User: The target is a bacterial type II toxin-antitoxin system toxin of the RelE/ParE family: MQVTIQLLSSAINDLLDARRFYEQQRNGLGAYFFDSIFADIDKLTLYAGCHPKYFGYYRMLAKKFPYAIYYKMNDTSVAVVWRILDMRRSPYKIKQLLP

The starting nanobody is: EVQLVESGGGVVQPGGSLRLSCAASGFEFSKYNMYWYRQAAGIERELIASIFSTGGAYYVKSVKGRFTISRDNSENTMYLQMNSLRAEDTGLYYCAKTDPNILMIGDGPLEGYFYWGQGTLVTVSS

Folding the sequences together gives this model.
């Protein structure tokens, strides 16, 4: 079953902030980060709803970066991504970013 | 009234290039994520690329590295530069927009909060 992904503005901003952060570390690393996260999102179109929940959200771990994709299912066909956050943040800070 | 008008389609040989334009009106263009979709005969519309209101872009794997999406907020116009065109790129290309608060990924026609343009035809044939 394929799922359409809806990224909220909060998740879009998370991605743009992270891309900027990695690009500052090394030329091209921001682009590599983007490519890696969207490859993970591609997997989400097939596997949404199969991930464990944290703080009331499904959580998919990124493959190549220490990031997690937090989403909810509106129904069986739409995954709504609320945040894409650095997993090295404290659980308390992550919980505060998830309404 | 919201209007999205695509142009720049045509017939081109494989390996060739085309540049599509989408002239937008009736809304605050700079605040919206914008999209290119295409539809080949007998197939549902498929996402090609989107451009964020904040300047980032997303491309599907089949066009990444060949297509470049861009926007000019002062002209309320979005563009799609298509290089290294292939026969499978043939189709009707649509400009689209949704709610400014979201970015849609995937080929979910049932998820349509989209307003669509009329489309511009691209034919890649030898």

Where do they meet?

Model: Numbering runs sequentially along each chain, without an antibody scheme. The binder's CDR3 forms backbone hydrogen bonds along target Thr4 to Ser9, mostly a strand. CDR2 rests against target helix residues Ile12, Leu16, Phe34 and Phe38, and framework Lys64 forms a salt bridge with target Asp35. Every structure and binding effect here is a computed prediction, not a measurement.

User: Binder Tyr58 rests against target Phe38. In the model, does Tyr58Val tighten or loosen the complex?

Model: It greatly loosens the modelled complex, leaving no reliable pose. Valine may be too short to replace tyrosine here.

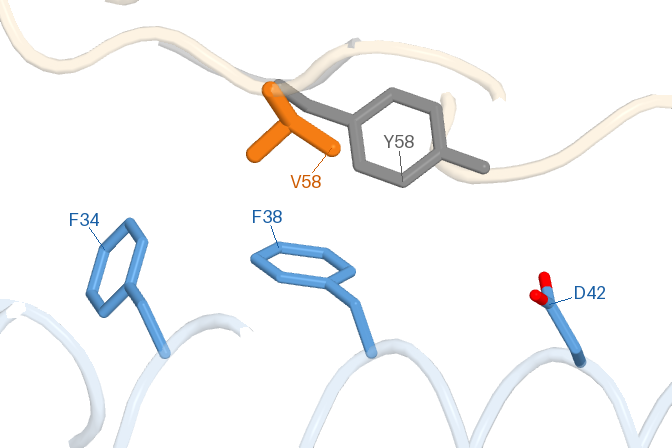
Tyr58Val is overlaid on the earlier pose near target Phe34, Phe38 and Asp42, with the old side chain gray, the new one orange and target residues blue. The close-ups each come from a single predicted structure, whose polar contacts are dashed; the discussion ignores those that don't recur across predictions.

User: Does Tyr58Phe, at that same Phe38 contact, improve binding?

Model: No, predicted binding is far worse, and the binder's placement is uncertain. Phenylalanine lacks only tyrosine's hydroxyl, which suggests that group matters.

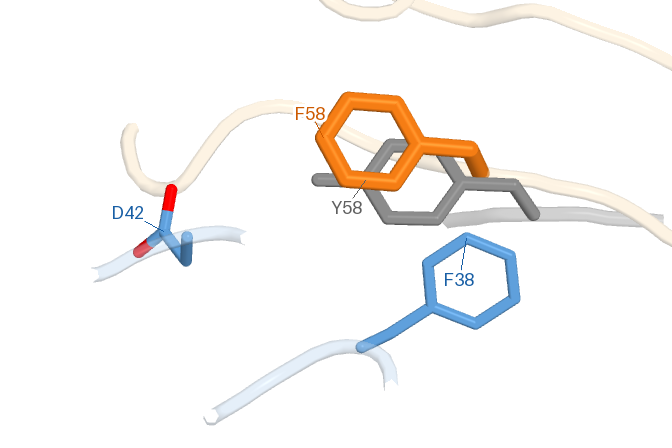
Tyr58Phe is shown with target Phe38 and Asp42.

User: Binder Met104 touches target Gln6, and Gly108 makes a backbone hydrogen bond to target Thr4. What happens with Met104Asp plus Gly108Phe?

Model: Predicted binding gets much weaker, with no dependable pose. Either the new charge or the bulk replacing a flexible glycine could be responsible.

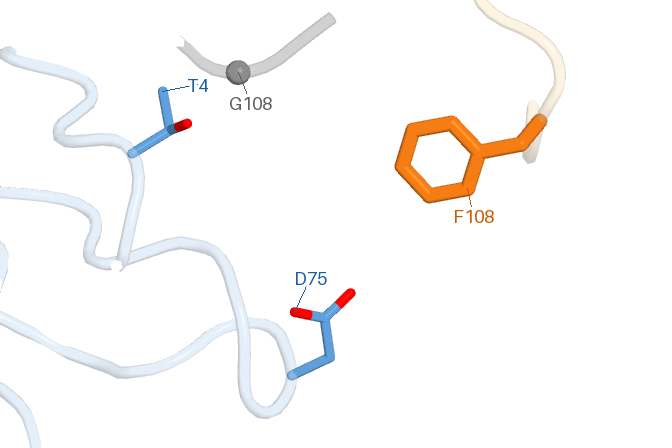
Gly108Phe is overlaid on the earlier pose near target Thr4 and Asp75.

User: Binder Ile105 pairs backbones with target Ile5 and contacts Ile5, Leu7 and Phe38. Does Ile105Leu, with Met104Tyr at the Gln6 contact, leave binding intact?

Model: No, the pair impairs predicted binding, and the geometry is unresolved. Altered side-chain shapes may fit the strand less well, but neither substitution is isolated.

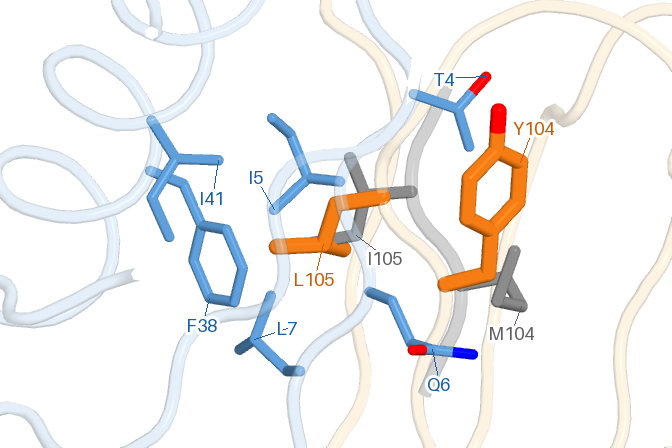
Ile105Leu and Met104Tyr are overlaid on the earlier pose near target Ile5, Gln6, Leu7 and Phe38.

User: What's the verdict on Tyr58Lys with Ile105Val, at two binder positions touching target Phe38?

Model: Unfavorable: much weaker predicted binding, without a trustworthy pose. Losing tyrosine could suffice, given the earlier trials, so valine's effect is unknown.

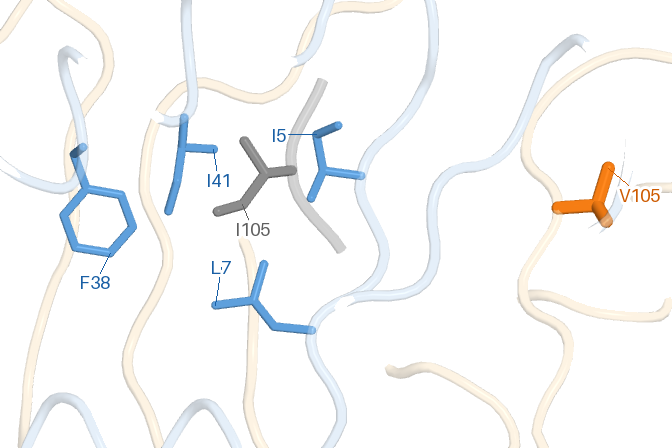
Ile105Val is overlaid on the earlier pose near target Ile5, Leu7, Phe38 and Ile41.

User: Binder Asn101 and Gly108 make backbone hydrogen bonds to target Ser9 and Thr4, respectively. True or false: Asn101Asp with Gly108Ser strengthens binding.

Model: False; computed binding gets far weaker, and no placement is convincing. Side chains influence backbone shape, so either substitution might disturb the loop's alignment.

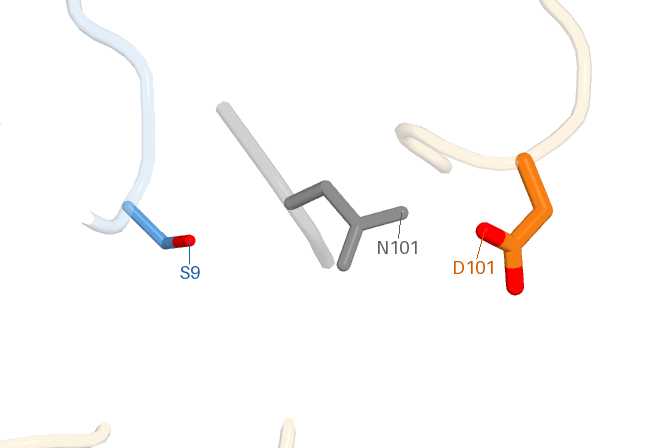
Asn101Asp is overlaid on the earlier pose beside target Ser9.

User: Binder Gly56 has no consistent target contact, and Asp107 only grazes target Thr4. Do Gly56Pro and Asp107Gly tighten or loosen the complex?

Model: They tighten the modelled complex greatly, and both enter the baseline. Pro56 nestles against target Leu16, Arg19 and Phe34, while Gly107 brushes target Gln2, Val3, Thr4 and Thr45. Proline plausibly adds nonpolar surface and stiffens CDR2, though removing the aspartate may also contribute.

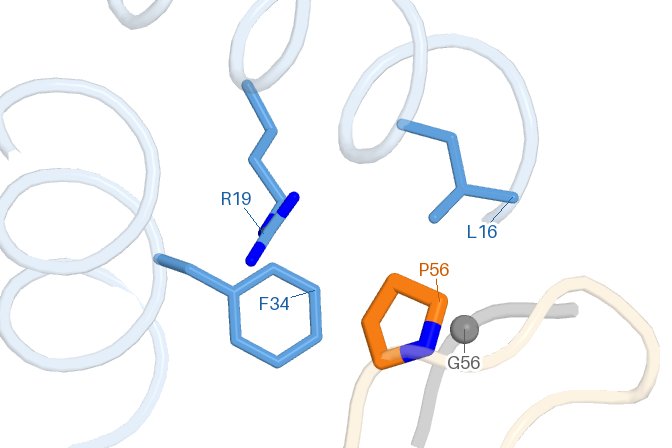
Gly56Pro is shown with target Leu16, Arg19 and Phe34.

User: Binder Phe52 now contacts target Ile12, Leu16, Phe34 and Phe38. Does Phe52Leu improve binding?

Model: Yes, predicted binding improves, and Leu52 joins the baseline. It retains only the Leu16 and Phe34 contacts, so extra contact is not the explanation. A smaller hydrophobic side chain may settle more comfortably against these helices.

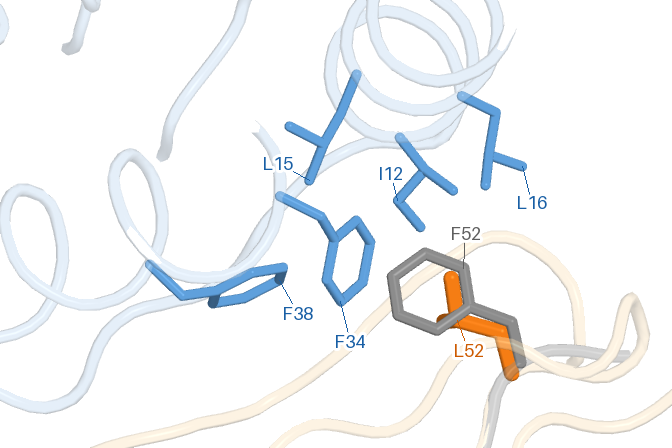
Phe52Leu is shown with target Ile12, Leu16, Phe34 and Phe38.

User: Binder Leu110 lies against target Thr4 and Val78. What happens if we go with Leu110Phe?

Model: Predicted binding gets much weaker. Phe110 keeps both partners, but binder Leu52 loses target Phe34, and Gly108 loses its hydrogen bond to target Thr4. The larger ring may nudge the binder out of position.

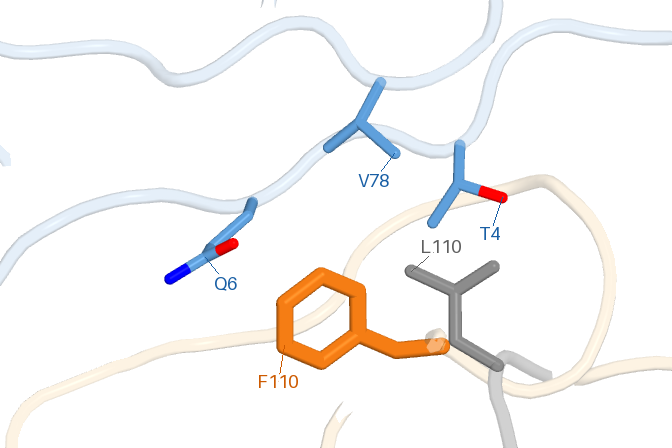
Leu110Phe is shown with target Thr4, Gln6 and Val78.

User: Binder Leu52 touches target Leu16 and Phe34, and Asn101 pairs backbones with target Ser9. Do Leu52Ile and Asn101Val leave binding intact?

Model: No, they severely impair modelled binding. Ile52 trades Leu16 for target Ile12, and Val101 loses the Ser9 bond. Binder Pro56 also loses target Arg19, although Ile105 gains target Ile41. Branching near the backbone could disturb either site.

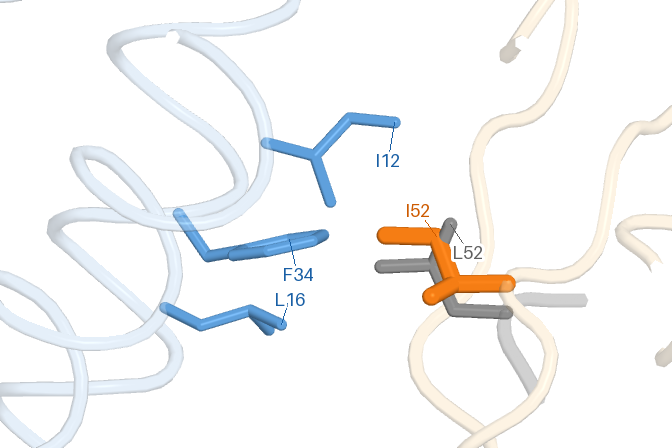
Leu52Ile is shown with target Ile12, Leu16 and Phe34.

User: What's the verdict on Leu52His, at those same Leu16 and Phe34 contacts?

Model: Unfavorable: far weaker predicted binding. His52 touches only target Ile12. Binder Pro56 loses target Arg19 and Leu103 loses target Phe38, while Ile105 gains target Ile41 and Gly106 pairs backbones with target Ile5. A polar ring probably suits this oily patch poorly.

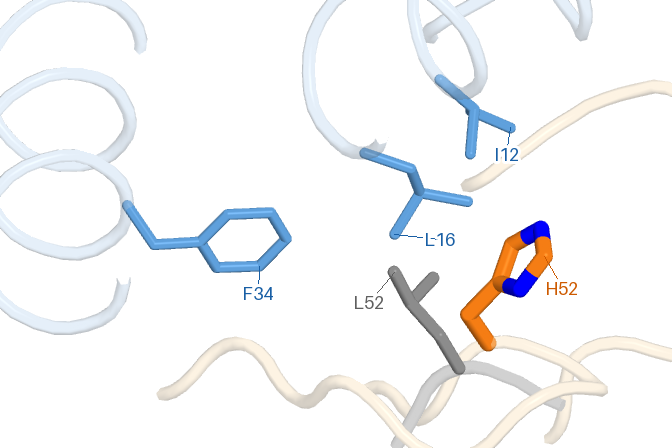
Leu52His is shown with target Ile12, Leu16 and Phe34.

User: Binder Thr54 only skims target Leu16 in the baseline. True or false: Thr54Ala strengthens binding.

Model: True, predicted binding improves, and Ala54 is carried forward. It sits firmly against Leu16, perhaps because a lone methyl group approaches this nonpolar surface more easily than a branched side chain bearing a hydroxyl.

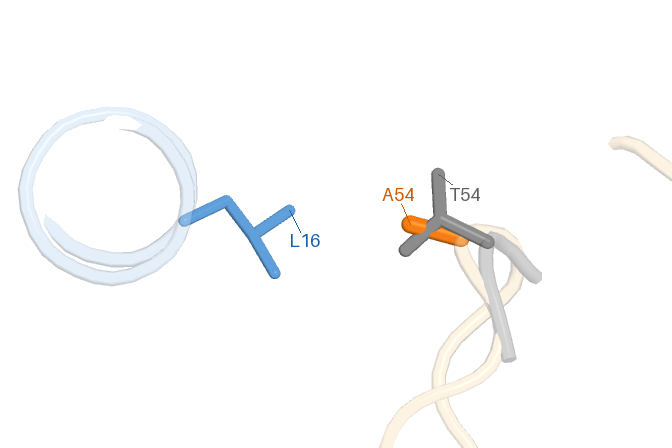
Thr54Ala is shown with target Leu16.

User: Binder Gly107 lightly contacts target Gln2, Val3, Thr4 and Thr45. Does Gly107Ala tighten or loosen the complex?

Model: It loosens the modelled complex. Yet Ala107 makes a backbone hydrogen bond to Thr4, and binder Leu103 and Ile105 gain side-chain contacts with target Leu7 and Ile41, respectively. The contacts don't explain the result; glycine's backbone freedom may matter.

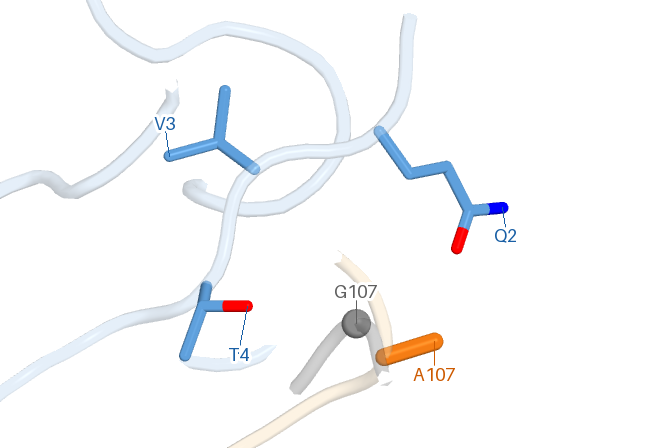
Gly107Ala is shown with target Gln2, Val3 and Thr4.

User: Binder Leu103 pairs backbones with target Leu7 and leans on target Ile12 and Phe38. Does Leu103Ile improve binding?

Model: No, predicted binding is far worse, with no settled pose. The two residues are isomers, so shape seems to count beyond hydrophobicity.

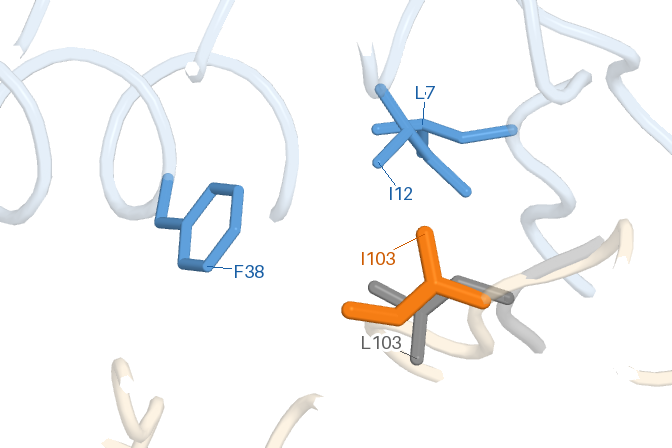
Leu103Ile is shown with target Leu7, Ile12 and Phe38.

User: Starting from those same contacts, what happens with Leu103Trp?

Model: Computed binding gets much weaker. Trp103 keeps them and adds side-chain contact with Leu7, while binder Leu110 gains target Val78. However, binder Leu52 trades target Phe34 for Ile12, and Tyr58 and Ile105 lose packing against target Asp42 and Ile5, respectively. The bulky ring may displace its neighbors.

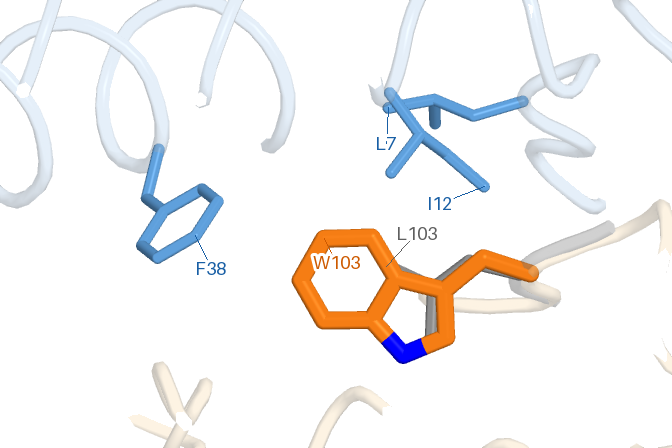
Leu103Trp is shown with target Leu7, Ile12 and Phe38.

User: What's the verdict on Leu103Ile at that site together with Gly108Pro, where the binder's backbone bonds to target Thr4?

Model: Unfavorable: much weaker predicted binding. Both backbone bonds survive, Ile103 touches target Leu7 and Ile12 but not Phe38, and Pro108 reaches target Gln2. Binder Ile105 gains target Ile41 and Gly106 bonds to target Ile5, but Tyr58 loses its hydrogen bond and packing with target Asp42. Leu103Ile is already costly alone, so proline's share is unclear.

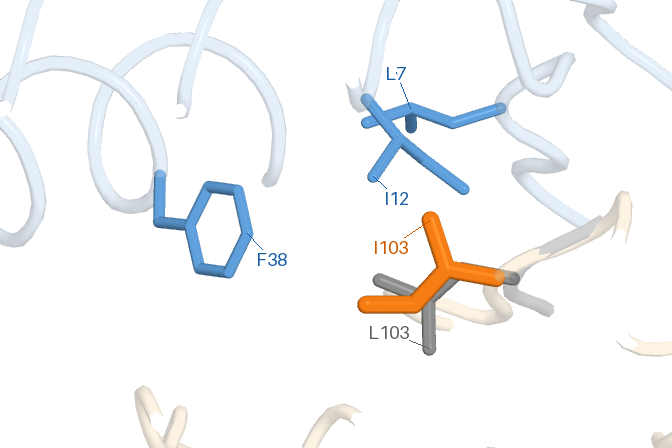
Leu103Ile is shown with target Leu7, Ile12 and Phe38.

User: Which design ranks best overall?

Model: The one carrying Phe52Leu, Thr54Ala, Gly56Pro and Asp107Gly. It has a confidently modelled interface and is predicted to bind far better than the start.

Its sequence is: EVQLVESGGGVVQPGGSLRLSCAASGFEFSKYNMYWYRQAAGIERELIASILSAGPAYYVKSVKGRFTISRDNSENTMYLQMNSLRAEDTGLYYCAKTDPNILMIGGGPLEGYFYWGQGTLVTVSS

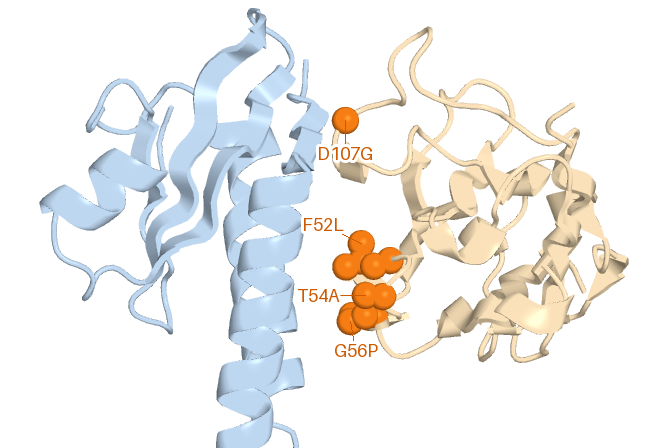
The whole final complex shows the target in pale blue, the binder in pale orange and side chains that differ from the start as orange spheres.

User: What does this target want from a binder?

Model: Against the helices, the predictions favor compact nonpolar CDR2 residues: Leu52 on target Phe34, Ala54 on target Leu16, and Pro56 on both and on target Arg19, though Pro56 is assessed only alongside Gly107. They favor tyrosine at 58, probably because it both covers target Phe38 and hydrogen-bonds to target Asp42. Binder Lys64 keeps its salt bridge with target Asp35 but is never varied.

Along the strand, they favor a CDR3 whose Asn101, Leu103, Ile105 and Gly108 make backbone hydrogen bonds to target Ser9, Leu7, Ile5 and Thr4. Leu103 and Ile105 also supply aliphatic side chains for target Phe38, while Ile102 and Met104 cover target Gln6. Glycine is preferred to alanine at 107.

The predictions argue against histidine at 52, losing the hydroxyl at 58, isoleucine or tryptophan at 103, and phenylalanine at 110. Side chains that fit while preserving neighboring interactions appear to matter more than added bulk or extra contacts.